This document concerns a transcriptional regulator from Sutterella and a nanobody modelled against it. Every structure and every effect on binding below is computed, not measured, with the effects judged by how a structure prediction model scores the interface. Residues are numbered straight along each chain as shown, not by an antibody scheme.

Target sequence: MERATFKAVCEFFGSQKKTASALGVTPGAVNHVARGRKKLPLWWCLSIERLTGGAFSREALRPDVPWSAFDRQSVHEKPSWRPDARR
Starting binder, the first parent sequence: QVQLVESGGGLVQTGGSLRLSCAASGRTSSIAHMGWFRQAPGKEREFVSSITRKSGRTFYANSVKGRFTISRDNAKNTVYLQMNSLKAEDTAVYYCAALVFVEDPNGRLVPYRYWGQGTQVTVSS

Folding the sequences together gives this model.
């Protein structure tokens, strides 16, 4: 269900640690969702959709949510910084 | 940095096939996975497919599952997209993308995508 989809998100980013870093949350929070101990938060769905470029839509992540009834004010900020061309 | 060069686009009839290639150069060891996005005129760029560098795990948009196959050649830092059973709605500019994790000023790893210049795929009926 959404837990199996969230595990696929973690594989997409490479690990639970990288997923946590991408979302700006703790690895423990990611682990709780991946193990099904907590539901996938709605604002994570919006961030995952944006960060993956649509590989995982909010509808695919939480199909139980009536997304058409939500407005865009639920979208959390994207990273305010871009990498240097030189690493 | 990472530079990406696509090739293999063109004109094809519905039901036909094309194979896209994308070669990466530069700091390719930092790439977490490579893949493809596409953008049709007047539409937002959308995810098509990707493959992870380490495990070779593949991901596909629902609209292309069963018709498109992504693969890679690790020695050449190249990914391929085999596109079969093409439809008019597959017409788009196809962009190669490479996902890397980079440190922000606070030391946090964040995802960043490098993009190729794009290659046109046109499917005529």
């Amino acid at each position: 269900m959404e837990r199996a989809t969230f595990k696929a998100v973690c594989e997409f980013f490479g690990s639970q640690k990288k997923t946590a870093s991408a979302l700006g949350v703790t690895p423990g929070a990611v682990n709780h969702v991946a193990r099904g101990r907590k539901k996938l938060p709605l604002w994570w769905c919006l961030s995952i959709e944006r960060l993956t470029g649509g590989a995982f839509s909010r509808e695919a992540l939480r199909p139980d949510v009536p997304w058409s009834a939500f407005d865009r004010q639920s979208v959390h900020e994207k990273p305010s910084w871009r990498p240097d061309a030189r690493r | 940095q990472v530079q990406l060069v696509e090739s293999g686009g063109g004109l094809v009839q519905t039901g036909g096939s094309l194979r896209l290639s994308c070669a990466a150069s530069g700091r390719t060891s930092s790439i977490a996975h490579m893949g493809w996005f596409r953008q049709a005129p007047g539409k937002e760029r959308e995810f098509v497919s990707s493959i992870t560098r380490k495990s070779g795990r593949t991901f596909y948009a629902n609209s292309v599952k069963g018709r498109f196959t992504i693969s890679r050649d690790n020695a050449k830092n190249t990914v391929y997209l085999q596109m079969n059973s093409l439809k008019a709605e597959d017409t788009a500019v196809y962009y190669c993308a490479a996902l890397v994790f980079v440190e922000d000023p606070n030391g946090r790893l964040v995802p960043y995508r490098y993009w190729g210049q794009g290659t046109q795929v046109t499917v005529s009926s």

### Trial 1: D104E

**Problem:** In the binder's CDR3, D104 packs against the target's W81. The mutation D104E keeps the negative charge and lengthens the side chain. How does the interface respond?

**Solution:** The modelled interface deteriorates, and D104 stays. The model does not settle on a reliable placement for E104, so no new contacts can be read. Charge is unchanged, so the extra length may be what fits poorly beside W81.

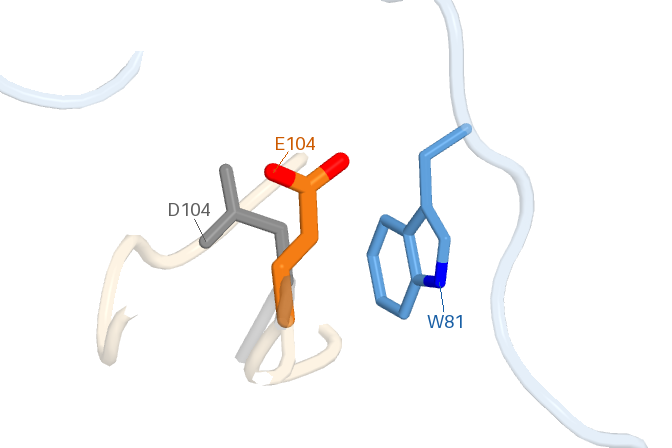
D104E laid onto the earlier design's pose, with the old side chain gray, the new one orange and target residue W81 blue. Throughout, dashed lines are the polar contacts of just the one model drawn; the text counts only contacts that most of the models share.

### Trial 2: F59Y

**Problem:** F59, in CDR2, packs on the target's F12 and F56. The mutation F59Y keeps the aromatic ring and adds a hydroxyl. Is that addition tolerated in this parent sequence?

**Solution:** Y59 is inferior by the score, so the parent sequence is unchanged. Its contacts are not confidently modelled. The hydroxyl is the only chemical difference, and its polarity may sit awkwardly among greasy neighbours here, though the contacts cannot confirm this.

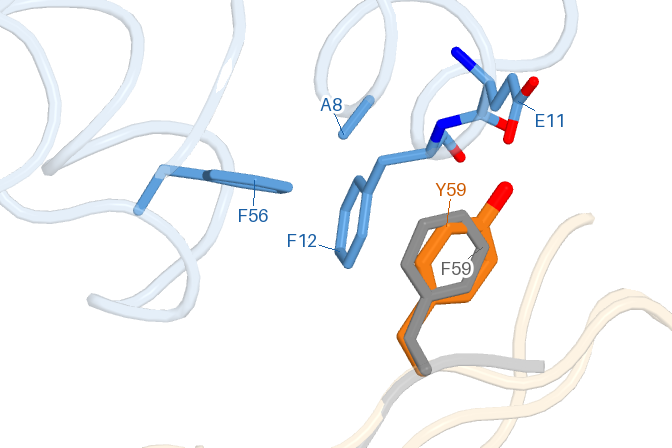
Close-up of F59Y with target residues A8, E11, F12 and F56.

### Trial 3: H33I

**Problem:** H33 lies in CDR1 and packs on F12 of the target. The mutation H33I replaces a polar aromatic ring with a branched aliphatic chain. Does greasier mean better next to a phenylalanine?

**Solution:** The mutation is expected to reduce affinity, and H33 is kept. The prediction gives I33 no dependable position. Isoleucine's side chain cannot hydrogen-bond, so a loss of polarity is one plausible reason.

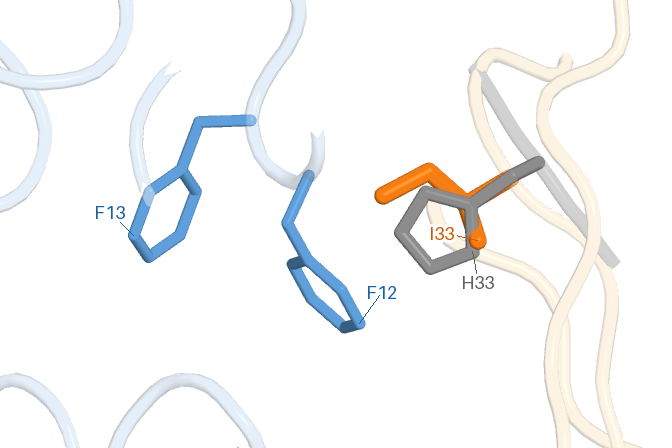
H33I laid onto the earlier design's pose, with target residues F12 and F13.

### Trial 4: R108N

**Problem:** R108 is in CDR3 and makes no consistent contact with the target. The mutation R108N shortens the side chain and removes its positive charge. Can a residue with so little to lose be swapped freely?

**Solution:** Not by this prediction: the modelled interface deteriorates, and R108 remains. N108 is not placed with confidence either. The contacts do not explain the result; lost reach or charge may matter, but neither is isolated.

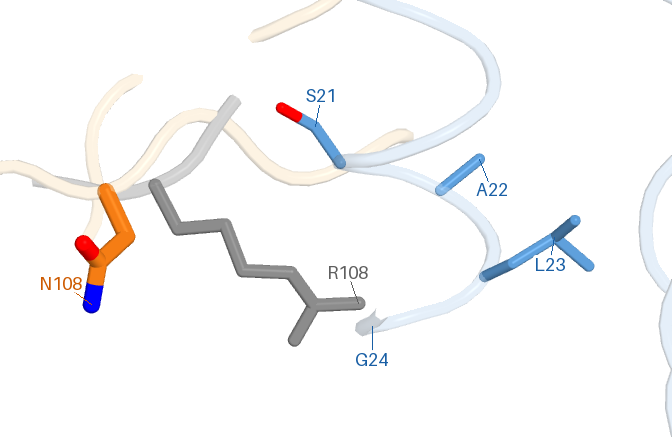
Close-up of R108N with target residues S21, A22, L23 and G24.

### Trial 5: F59S

**Problem:** Position 59 comes up again. F59 still packs on the target's F12 and F56, and the mutation F59S replaces the ring with a small polar side chain. What becomes of the interface?

**Solution:** By the score, S59 is inferior, so F59 is retained. No trustworthy contacts are predicted for the serine. Serine is too small to replace the broad aromatic surface that F59 offers to two phenylalanines, which likely accounts for the decline.

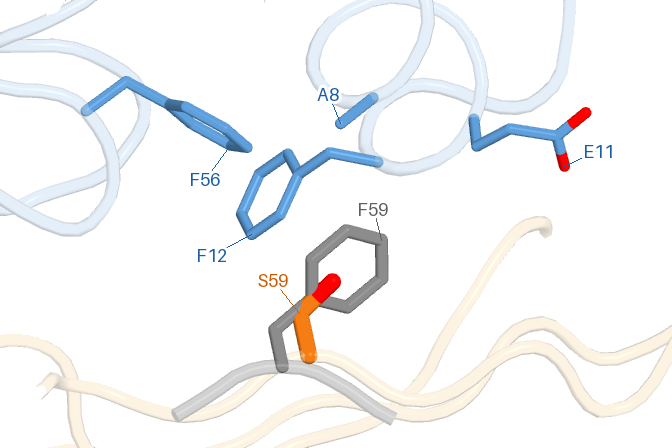
Close-up of F59S with target residues A8, E11, F12 and F56.

### Trial 6: R113Q

**Problem:** Near the end of CDR3, the side chain of R113 hydrogen-bonds to the backbone of the target's L51. The mutation R113Q leaves a group that can still hydrogen-bond, but it is shorter and uncharged. Is that enough?

**Solution:** Affinity is expected to fall, and R113 stays in the parent sequence. The model leaves Q113 without a clear set of contacts. Glutamine may lack the reach or the charge that makes arginine useful here.

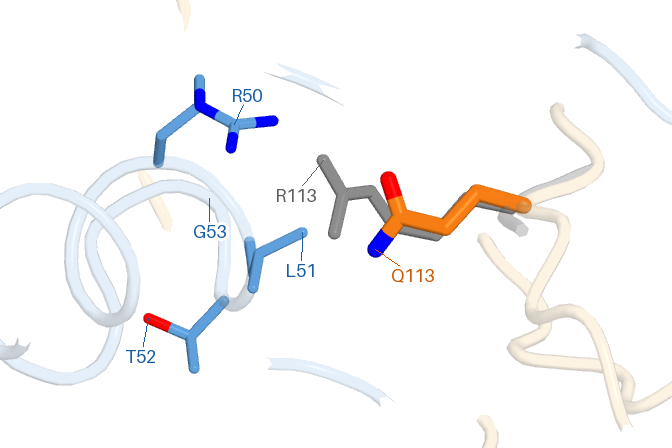
R113Q laid onto the earlier design's pose, with target residues R50, L51, T52 and G53.

### Trial 7: L109E

**Problem:** L109, in CDR3, only grazes the target's S21 and A22. The mutation L109E exchanges a greasy side chain for an acidic one. What might a negative charge find here?

**Solution:** The modelled interface improves, and E109 enters the parent sequence. E109 forms a salt bridge with the target's K18, while its backbone hydrogen-bonds to S21. Pairing opposite charges probably helps more than leucine's slight contact did.

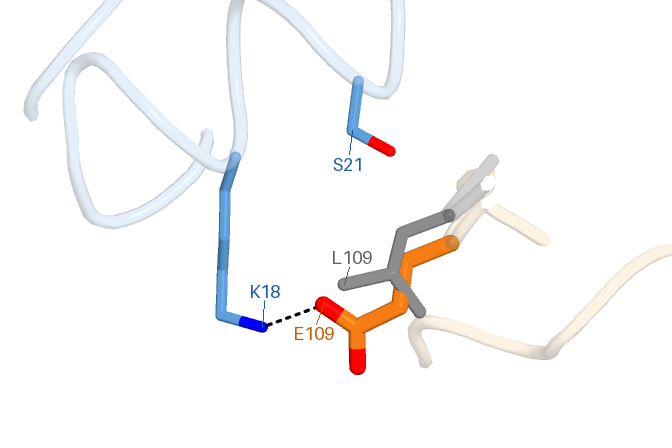
L109E with the old binder laid onto the new pose, and target residues K18 and S21.

### Trial 8: R57S

**Problem:** R57, in CDR2, forms a salt bridge with E11 of the target. The mutation R57S gives up that charge pair for a small hydroxyl side chain. Does the interface suffer?

**Solution:** It does not: S57 is superior by the score and is carried forward. S57 hydrogen-bonds to E11 and packs on it, S55 gains a hydrogen bond to E11, and R113 gains one to the backbone of R50. Small polar groups may therefore satisfy E11 without a full positive charge.

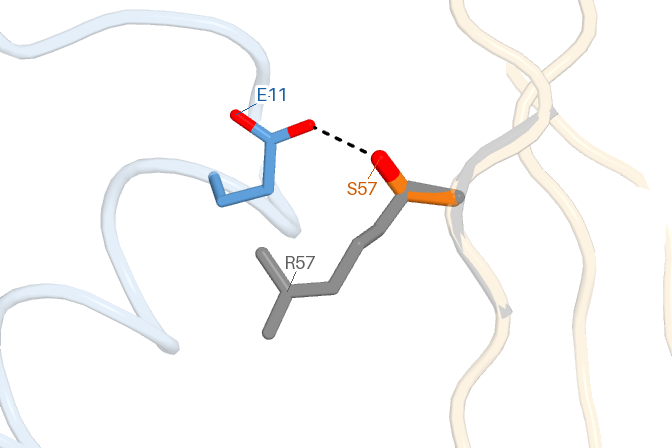
R57S with the old binder laid onto the new pose, and target residue E11.

### Trial 9: T52S

**Problem:** T52, also in CDR2, makes only marginal contact with the target's E11. The mutation T52S keeps the hydroxyl and removes one methyl group. How much can a methyl matter?

**Solution:** A great deal, according to the model: the predicted interface is far worse, and T52 is kept. S52 has no confidently assigned contacts. So large a drop is not explained by T52's minor contact with the target; the methyl may help to support the loop.

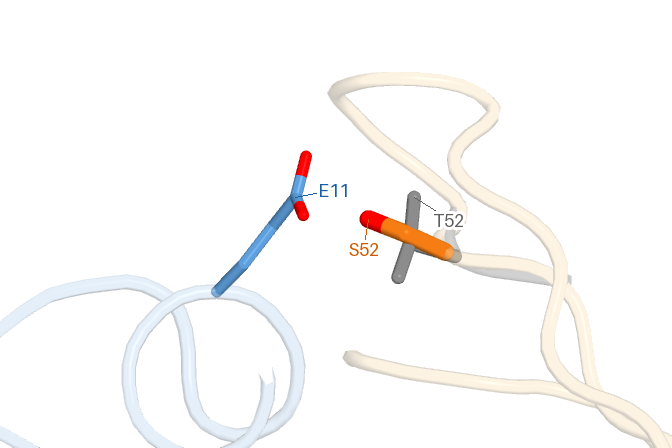
Close-up of T52S with target residue E11.

### Trial 10: S55N

**Problem:** S55 now hydrogen-bonds to E11 of the target. The mutation S55N offers a larger side chain that is also able to hydrogen-bond. Does it take over the role?

**Solution:** The mutation is expected to reduce affinity strongly, so S55 remains. N55 keeps only a trace of contact with E11, and F59 no longer packs on that residue. Asparagine's extra bulk, rather than any lack of polarity, is the likelier problem.

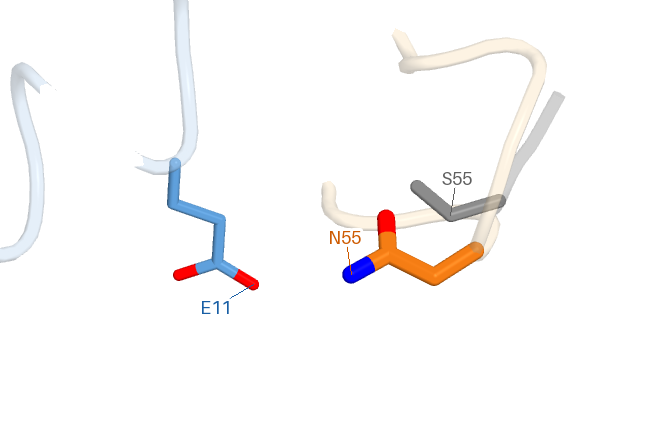
Close-up of S55N with target residue E11.

### Trial 11: Y112H

**Problem:** Y112, in CDR3, packs on the target's P79 and P83. The mutation Y112H puts a smaller, more polar ring in its place. Will it still hold the prolines?

**Solution:** The modelled interface deteriorates, and Y112 is retained. H112 has no lasting contact with the target, and the whole pose shifts: D104 and P105 lose W81, and P111 loses F13. A smaller, more polar ring probably suits the prolines less well.

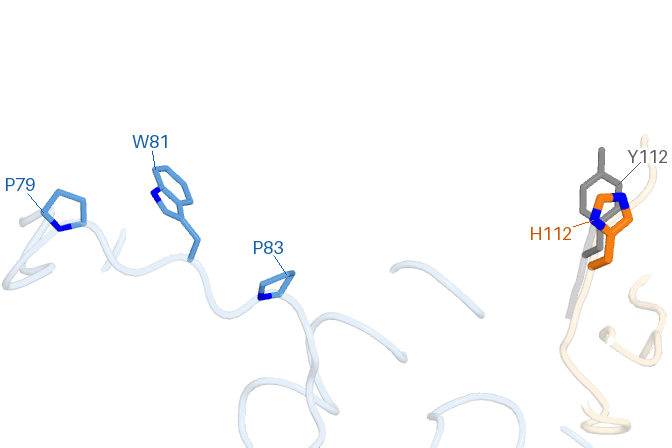
Close-up of Y112H with target residues P79, W81 and P83.

### Trial 12: H33N

**Problem:** H33 in CDR1 still packs on the target's F12. The mutation H33N gives up the ring for a compact amide. Can a smaller side chain serve this spot?

**Solution:** The modelled interface improves by a wide margin, and N33 joins the parent sequence. N33 packs on F12, and its side chain hydrogen-bonds to F12's backbone. L99 now packs on F12 and F101 on A22, though E109 loses its backbone hydrogen bond to S21 and R113 its bond to R50's backbone. The compact, polar amide plausibly suits F12 better than the imidazole did.

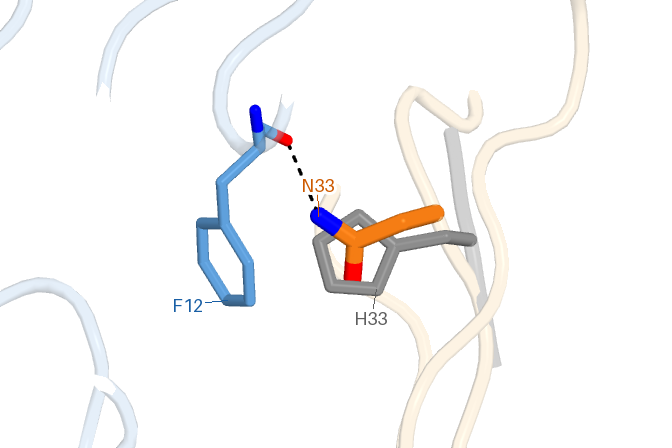
Close-up of H33N with target residue F12.

### Trial 13: Y112F

**Problem:** Y112 packs on P79 and P83 of the target. The mutation Y112F removes only the hydroxyl. Is that group needed?

**Solution:** The score barely moves, so Y112 stays by default. F112 packs on P83 but no longer on P79. The aromatic ring probably does most of the work, with the hydroxyl dispensable.

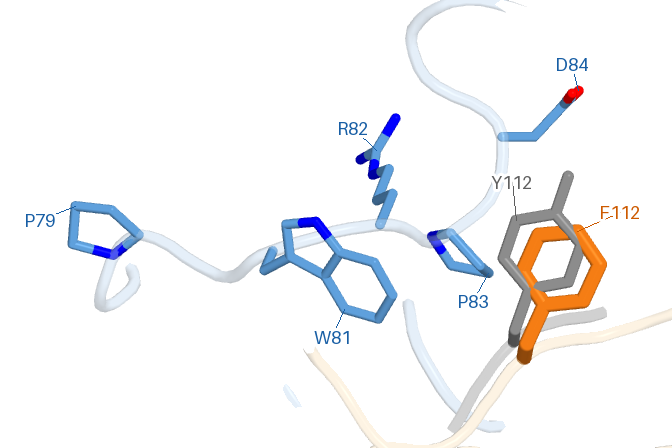
Close-up of Y112F with target residues P79, W81, R82, P83 and D84.

### Trial 14: S57Y

**Problem:** S57 hydrogen-bonds to the target's E11. The mutation S57Y keeps a hydroxyl but places it on a large aromatic ring. Which matters more, the bond or the surface?

**Solution:** Neither wins: predicted affinity is essentially level, and S57 is kept. Y57 packs on E11 without the hydrogen bond. Added contact surface may offset the lost polar interaction.

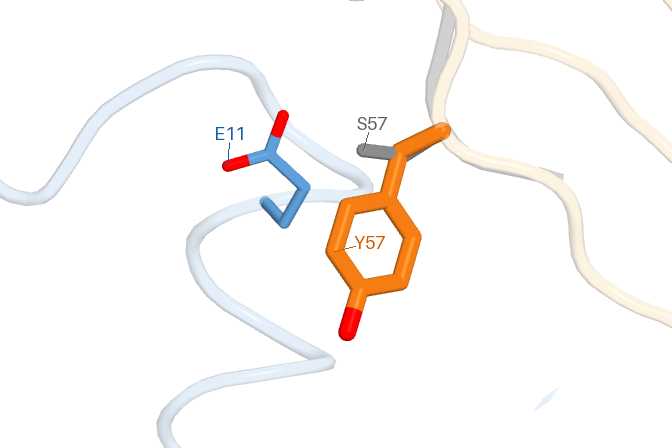
Close-up of S57Y with target residue E11.

### Trial 15: F101W

**Problem:** F101, in CDR3, packs on F13, K18 and A22 of the target. The mutation F101W enlarges the aromatic side chain. Is there anything to gain from a bigger ring system?

**Solution:** The two versions are effectively tied by the score, and F101 remains. W101 packs on the same three residues. E109 regains its backbone hydrogen bond to S21, but L99 stops packing on F12. Either aromatic seems to fill the site, with no clear return for extra size.

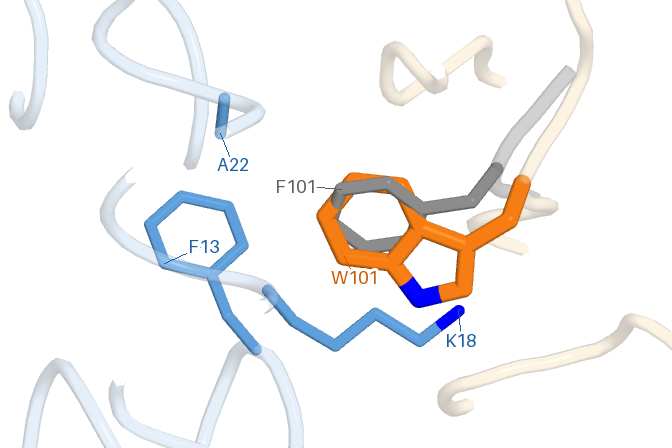
Close-up of F101W with target residues F13, K18 and A22.

### Trial 16: E109Q

**Problem:** E109 holds a salt bridge with the target's K18. The mutation E109Q keeps nearly the same shape but removes the charge. How costly is that?

**Solution:** The modelled interface is about as good as before, so E109 is left in place. Q109 loses the salt bridge, while its backbone hydrogen-bonds to S21. That new bond may compensate, so the charge does not look essential in this parent sequence.

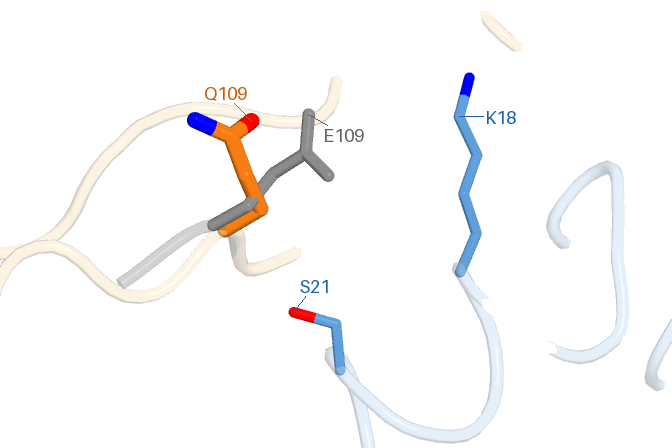
Close-up of E109Q with target residues K18 and S21.

### Trial 17: F59Y

**Problem:** F59 now packs on A8, E11, F12 and F56 of the target. The mutation F59Y was tried in trial 2, before positions 33, 57 and 109 changed. Does the new setting alter the answer?

**Solution:** This time there is no meaningful change in expected affinity, and F59 is kept. Y59's side chain hydrogen-bonds to the backbones of A8 and F12, and its ring packs on A8, F12 and F56, though not on E11. The new polar contacts may offset the hydroxyl's cost.

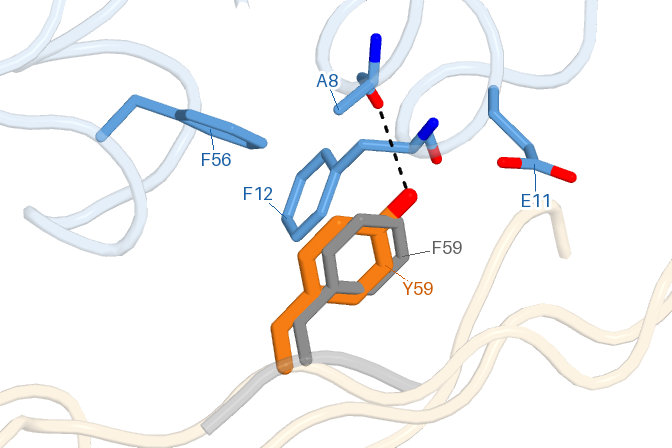
Close-up of F59Y with target residues A8, E11, F12 and F56.

### What this target wants from a binder

The best design overall is the parent sequence that emerged from trial 12, carrying H33N/R57S/L109E. Its modelled interface is far better than the starting binder's.

Final binder sequence: QVQLVESGGGLVQTGGSLRLSCAASGRTSSIANMGWFRQAPGKEREFVSSITRKSGSTFYANSVKGRFTISRDNAKNTVYLQMNSLKAEDTAVYYCAALVFVEDPNGREVPYRYWGQGTQVTVSS

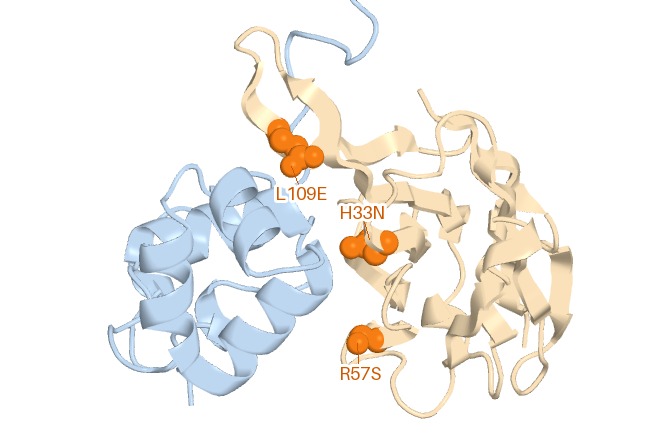
The whole final complex, with the target pale blue, the binder pale orange and the side chains that differ from the start shown as orange spheres.

The predictions favor a compact, polar side chain at binder position 33, where asparagine can both pack on the target's F12 and bond to its backbone; isoleucine scored worse than histidine. Position 59 wants an aromatic ring among A8, F12 and F56. Phenylalanine is the safer choice, since tyrosine matched it only in the later parent sequence, and serine should be avoided. At 101, phenylalanine and tryptophan serve about equally against F13, K18 and A22.

Around the target's E11, small polar residues do well. Serine at 57 scored better than arginine, although tyrosine equalled it; serine at 55 and threonine at 52 are best left alone.

Near K18 and S21, position 109 favors glutamate over leucine, with glutamine as good in the later setting. Along the target's proline and tryptophan stretch, keep aspartate at 104 and a tyrosine or phenylalanine at 112, and avoid histidine there. Arginine is preferred at 113, where it bonds to the backbone of L51, and at 108, where the final model shows a bond to the backbone of S21.